The target, L-rhamnose mutarotase from Alphaproteobacteria: MGDLGLHVSGFVLRVRPGKTEEYKRRHAEIWPEMLRALRASGVVSYDIFLNEPNRMVFGHLFRRHALDPNVPEDPVIIRWRGYMADVLEMAGDQPLREPLEHVFHMEFDTGVHPDAVRDA

The starting antibody Fv: VH: QVQLQQPGAELVKPGASVKLSCKASGYTFTDYAMNWVKQRPGQGLEWIGNINALIRFTHYNEKFKNKATLTVDTSSSTAYMQLSSLTSDDSAVYYCANLYGSEVYWGQGTLVTVSA VL: DIVMTQAAPSVPVTPGESVSISCRSSKSILDPLGYYSLYWFLQRPGQSPQLLIYRASERASGVPDRFSGSGSGTAFTLRISRVEAEDVGVYYCLQDYESPYTFGAGTKLELK

Computed backbone of the complex, before any changes:
Amino acid sequence: MGDLGLHVSGFVLRVRPGKTEEYKRRHAEIWPEMLRALRASGVVSYDIFLNEPNRMVFGHLFRRHALDPNVPEDPVIIRWRGYMADVLEMAGDQPLREPLEHVFHMEFDTGVHPDAVRDA
Amino acid sequence: QVQLQQPGAELVKPGASVKLSCKASGYTFTDYAMNWVKQRPGQGLEWIGNINALIRFTHYNEKFKNKATLTVDTSSSTAYMQLSSLTSDDSAVYYCANLYGSEVYWGQGTLVTVSA
Amino acid sequence: DIVMTQAAPSVPVTPGESVSISCRSSKSILDPLGYYSLYWFLQRPGQSPQLLIYRASERASGVPDRFSGSGSGTAFTLRISRVEAEDVGVYYCLQDYESPYTFGAGTKLELK
Repeated sequence: MGDLGLHVSGFVLRVRPGKTEEYKRRHAEIWPEMLRALRASGVVSYDIFLNEPNRMVFGHLFRRHALDPNVPEDPVIIRWRGYMADVLEMAGDQPLREPLEHVFHMEFDTGVHPDAVRDA
Repeated sequence: QVQLQQPGAELVKPGASVKLSCKASGYTFTDYAMNWVKQRPGQGLEWIGNINALIRFTHYNEKFKNKATLTVDTSSSTAYMQLSSLTSDDSAVYYCANLYGSEVYWGQGTLVTVSA
Repeated sequence: DIVMTQAAPSVPVTPGESVSISCRSSKSILDPLGYYSLYWFLQRPGQSPQLLIYRASERASGVPDRFSGSGSGTAFTLRISRVEAEDVGVYYCLQDYESPYTFGAGTKLELK
């Protein structure tokens, strides 16, 4: 899957009871430095989907490269994690993260990003 | 050097609409929300709303939700605010601004005058 | 909506004196990381607002050290030591803790 230099990951996080509106608000007001940090880490695109009845959010992101475990995490990412700790269910000092198995990929030869046509 | 360029004045008739522009330069336009602020002559500042160019999300002060429409054109790094159904109460200076931590930049404002 | 109250509409001052300008929020504006989401702006006659203080106490670049901000809970203060003629204008506080962002009504600093 990484032959074109793109790496996909999927995961689930759980939002604390009563916190789904705050979760949405914080992403709508995402920090400029968080956008810069995501770009610098190689993120190409990132979608988050909410299943509100079960308080689940599904992350789907593409990166240009696999994360290097020898490169220190951006301090902005660490701050964002701390900022989000009161709205996400946690495992220690990190969000309780459930990785998803990638089971299907298809791409038409159009050059259109998967989410680029949501307003068309 | 960050600049937010706004036209100086707009003269419009009651009942019409006007579309105000704010052209940004000197920073990555898509990293920040653009805020719009109203100031009537001799009065204080009122936040109208903001729009984030990258995630295309808008927030409106409820007072202005049926008055103002915020849009962006990322290819020209320009934010727009359309004001509809103009009345004399809409006569004011309208600023665009980045308002985030130490990264605060104001346009020079556009004076909108609503006159028959 | 969070109401930002600046109780004094104007404050007369003699050059060289020190003054304080107050702003009060109707609820806490302390974010989860421990920063107050509070700005102070100066608007000089005929000009756009200028940032003085952010996060209640952090001085913006290029702002003289005679300007300082403080506060805790819901009460915030802008202090101007050794006021100069160029400090004349209207001072506004702003919260960006939650939408809608709200300004105080402003406090006009006037020379006696």

Each chain was numbered sequentially, and antibody residues are marked VH or VL; all others belong to the target. The site was mostly helical. VH lay along the stretch from A28 to R39, while VL reached R25, W31, Y83 and D86. All structures and outcomes came from computational prediction, and no binding was measured. Each variant was compared with the parent sequence, the best design up to that point.

## VH R56N and VL P32F

VH R56 had grazed D119, and VL P32 in CDR-L1 had rested against Y83 and D86. Changing both was predicted to weaken binding greatly, and the parent sequence was kept. No reliable complex emerged. Phenylalanine may have crowded the site or relaxed a loop shaped by proline, but the mutations were not tested separately.

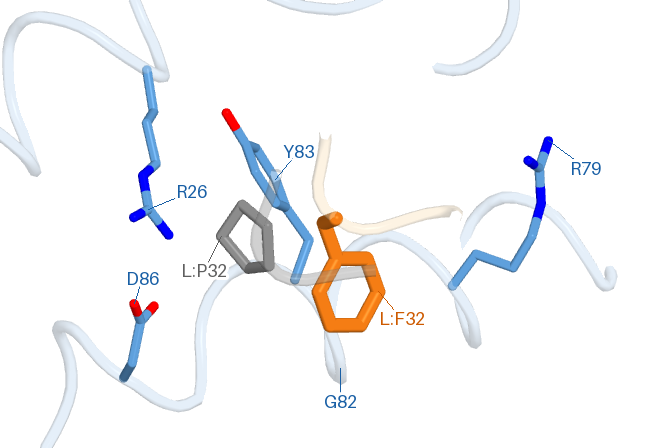
VL P32F near G82, Y83 and D86, with the old side chain gray, the new one orange and the target blue. The close-ups each come from a single predicted structure, whose polar contacts are dashed; only those that persist from model to model count as bonds in the text.

## VH N52Q

VH N52 in CDR-H2 had no lasting target contact. With glutamine there, predicted affinity rose, and this variant became the parent sequence. The longer amide brushed A28 and L35, so its extra reach may have helped fill a small gap.

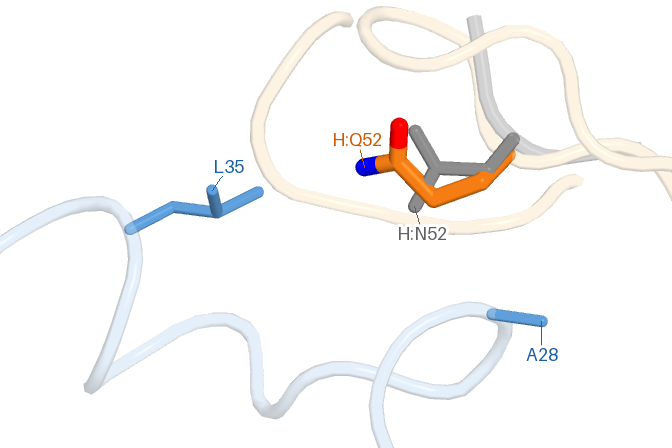
VH N52Q beside A28 and L35.

## VH T28W

VH T28 in CDR-H1 did not engage the target. Tryptophan was predicted to be harmful and was rejected. It found no stable partner either, leaving the decline unexplained by contacts.

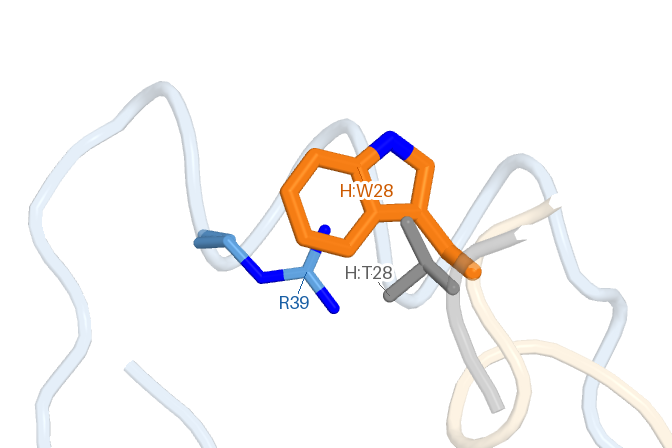
VH T28W and target R39.

## VH D31M, Y32F and F57L

VH D31 had formed salt bridges with R36 and R39, VH Y32 had contacted P32 and hydrogen-bonded to R36, and VH F57 had covered A28. Predicted binding was far weaker, so the variant was discarded. Its placement was uncertain. Removing both polar partners of R36 was a plausible cause, although the lost ring over A28 could also have mattered.

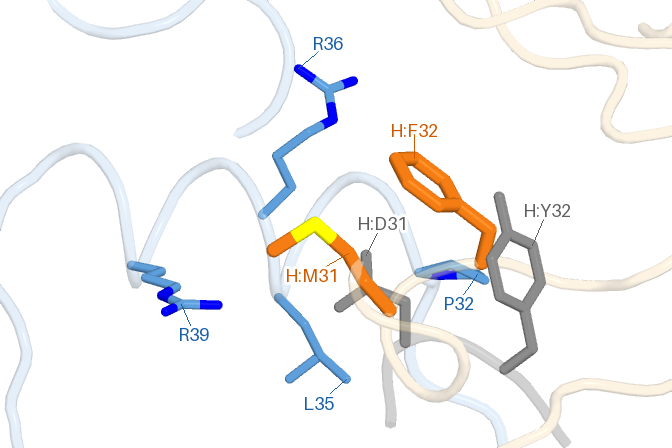
VH D31M and Y32F near P32, R36 and R39.

## VH Y32R and Y100K

Both tyrosines had lain against P32, with VH Y32 hydrogen-bonded to R36 and VH Y100, in CDR-H3, to E33. Predicted affinity fell sharply, and neither mutation was retained. No dependable pose was found. Flexible cations probably replaced the rings poorly, and R36 may have repelled them.

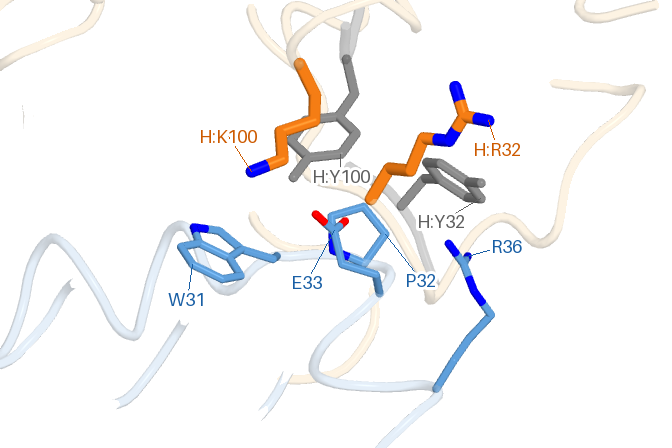
VH Y32R and Y100K near W31, P32, E33 and R36.

## VH F57Y

VH F57 had presented its ring to A28. Tyrosine was predicted to be harmless but no improvement, so the parent sequence stood. The ring still met A28, and its hydroxyl apparently added nothing useful.

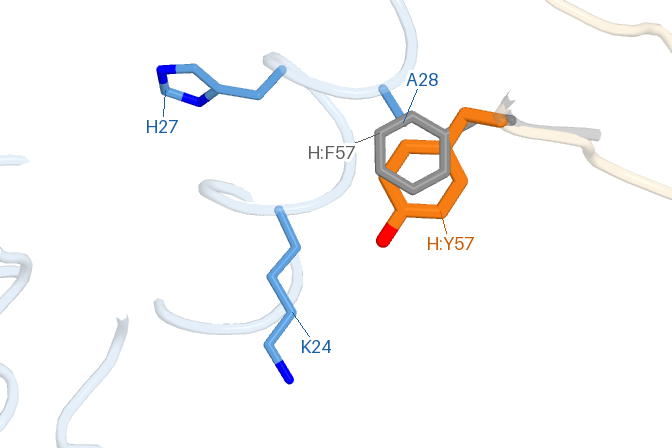
VH F57Y beside H27 and A28.

## VH D31E and Y32V

These mutations altered the CDR-H1 acid bridging R36 and R39 and the tyrosine touching P32 and R36. Predicted binding was essentially unchanged, and the variant was not adopted. VH E31 kept both salt bridges, while VH V32 contacted P32 without bonding to R36. VH I55 reached I30, and VH E103 paired with R36, though near the like-charged E33. These gains may have offset the missing hydrogen bond.

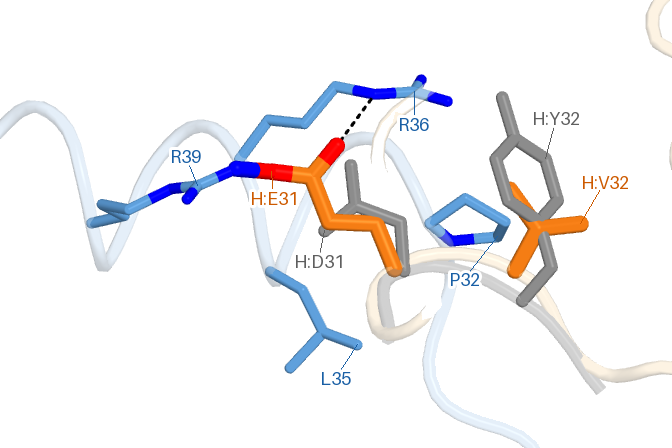
VH D31E and Y32V near P32, R36 and R39.

## VH Q52R, I55R and S102D

VH Q52 had skimmed A28 and L35, VH I55 had leaned on A28, and VH S102 had no regular partner. The combination was predicted to be very harmful and was dropped. It could not be placed reliably. Two arginines may have been too large and charged for this small nonpolar patch, though the aspartate's share was unknown.

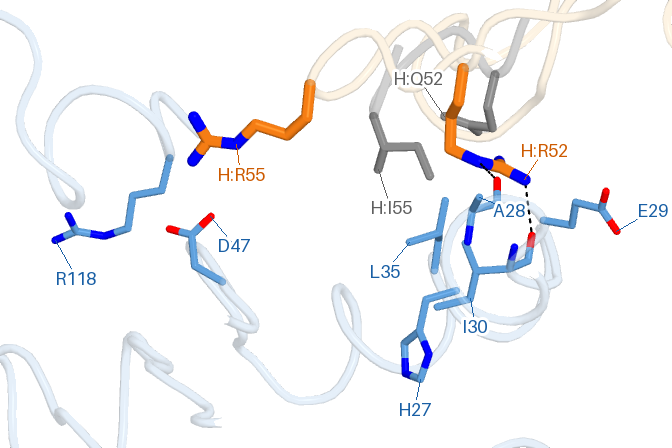
VH Q52R and I55R near A28, I30 and L35.

## VH Y100W and E103R

In CDR-H3, VH Y100 had contacted P32 and hydrogen-bonded to E33, while VH E103 lay at the edge of R36. Predicted affinity dropped steeply, leaving the parent sequence in place. No trustworthy interface resulted. An arginine facing R36 suggested repulsion, but this variant could not separate that from the larger ring's effect.

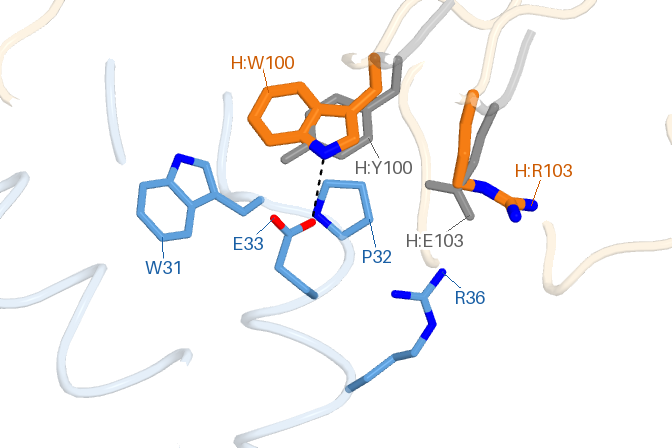
VH Y100W and E103R near W31, P32, E33 and R36.

## VH I55N, VL L30K and VL A60Y

Of these residues, only VH I55 had consistently touched the target, at A28. The variant was predicted to weaken binding and was set aside. VH N55 merely grazed H27 and A28, and the new VL side chains stayed unengaged. VL L33 gained contact with G82 and VL Y101 a hydrogen bond to E29, perhaps too little to repay the lost hydrophobic packing.

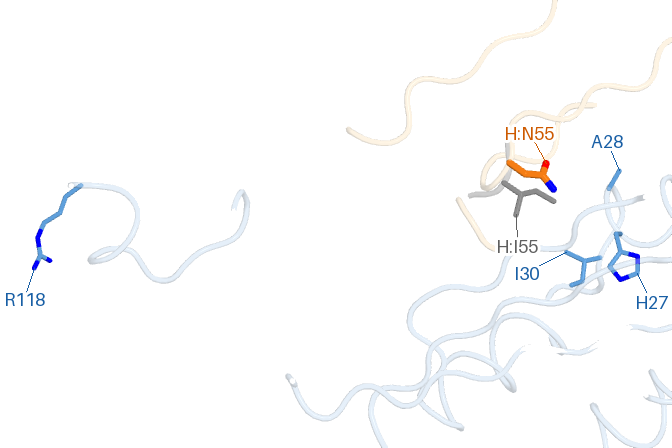
VH I55N near H27, A28 and I30.

## VH Q52L, I55K and Y100S

VH Q52 and I55 had bordered A28, and VH Y100 had engaged P32 and E33. Predicted binding was much weaker, and the parent sequence remained. The pose was unreliable. Serine could not supply the ring's surface, and lysine may have suited the A28 patch poorly, but no single cause was isolated.

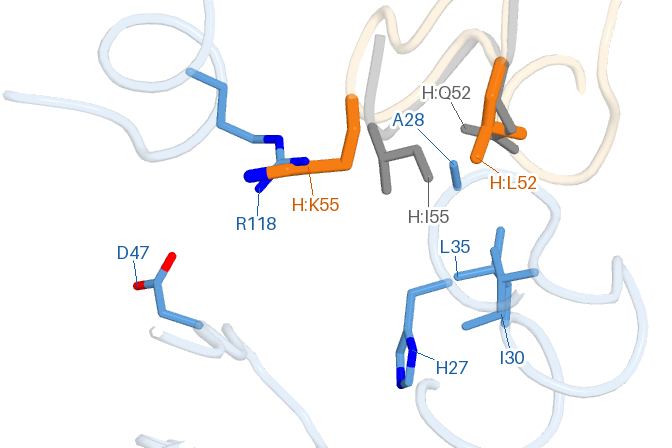
VH Q52L and I55K near A28, I30 and L35, overlaid on the parent's pose.

## VH Y32H and VL Y97W

VH Y32 had contacted P32 and R36, whereas VL Y97 in CDR-L3 only brushed R25. Together the mutations were predicted to be helpful, and both entered the parent sequence. VH H32 stayed on P32 without the R36 hydrogen bond, and VL W97 made a backbone hydrogen bond to R25. VH D31 settled against R36, which also formed a salt bridge with VH E103, despite nearby E33. Valine at VH 32 had accompanied the same bridge without a net gain, so that bridge alone seemed an insufficient explanation.

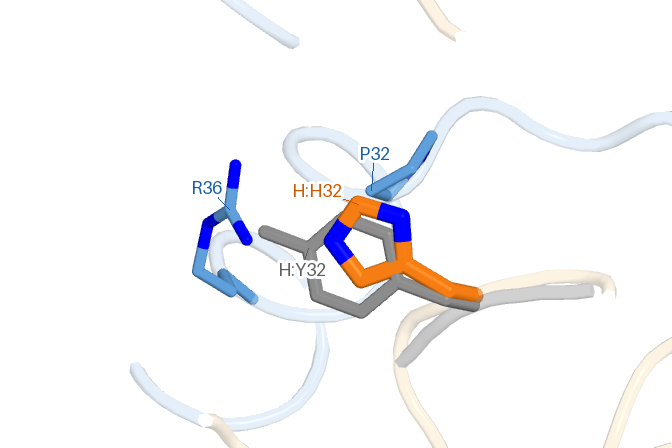
VH Y32H beside P32 and R36.

## VH L54G, VH E103A and VL L33H

VH L54 had contacted L35, VH E103 had paired with R36, and VL L33 had nestled against W31, G82 and Y83. A large fall in predicted affinity ruled this variant out. No credible pose remained, perhaps because two hydrophobic contacts and a salt bridge were disturbed at once.

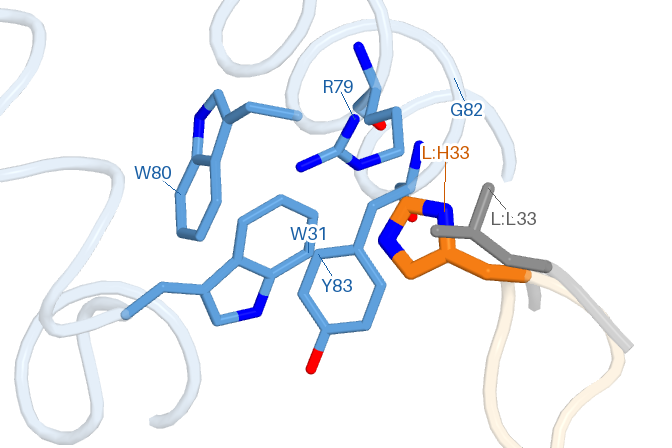
VL L33H near W31, G82 and Y83, overlaid on the parent's pose.

## VH I55L, VH Y100W and VL Y101K

VH I55 had rested on A28, VH Y100 had spanned W31, P32 and E33, and VL Y101 had grazed E29. Predicted binding was stronger, and all three mutations were carried forward. VH W100 preserved the tyrosine's contacts, including the E33 hydrogen bond. VH L55 lightly touched H27 and I30, VL K101 had no steady partner, and VH L54 left L35. The broader indole may have helped, though its contribution was not isolated. Its acceptance here pointed to VH E103R as the likelier problem in the earlier pairing.

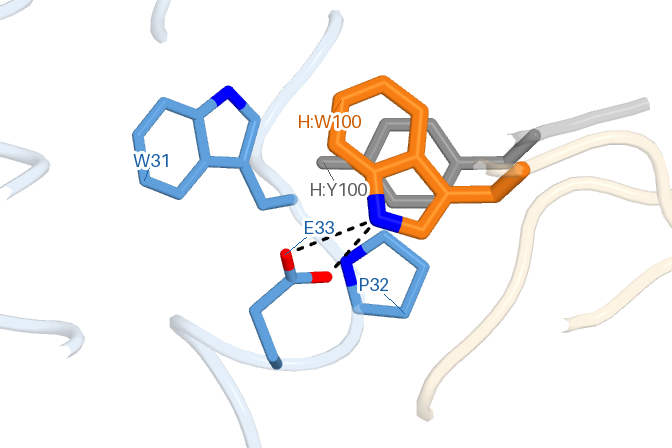
VH Y100W against W31, P32 and E33.

## The final design

The best design combined VH Y32H, N52Q, I55L and Y100W with VL Y97W and Y101K: VH: QVQLQQPGAELVKPGASVKLSCKASGYTFTDHAMNWVKQRPGQGLEWIGNIQALLRFTHYNEKFKNKATLTVDTSSSTAYMQLSSLTSDDSAVYYCANLWGSEVYWGQGTLVTVSA VL: DIVMTQAAPSVPVTPGESVSISCRSSKSILDPLGYYSLYWFLQRPGQSPQLLIYRASERASGVPDRFSGSGSGTAFTLRISRVEAEDVGVYYCLQDWESPKTFGAGTKLELK

Its predicted binding was far stronger than that of the starting Fv, and its interface was modelled with confidence.

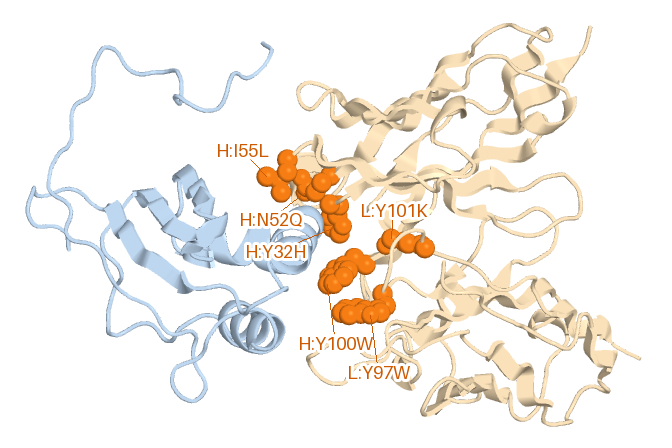
The final complex, with the target pale blue, the Fv pale orange and the mutated side chains as orange spheres.

The predictions favored a large aromatic hydrogen-bond donor at VH 100, against W31, P32 and E33, and acids at VH 31, facing R36 and R39, and VH 103, facing R36. VH 32 needed to cover P32, but its hydrogen bond was dispensable. Around A28, they favored a ring at VH 57 alongside VH H59, glutamine at VH 52 and an aliphatic residue at VH 55. VL P32, L33 and W97 completed the interface around Y83. Changes to avoid, inferred mostly from combined mutations, were positive charge near R36 or A28, loss of the acids or the VH 100 ring, and replacement of the CDR-L1 proline or VL L33.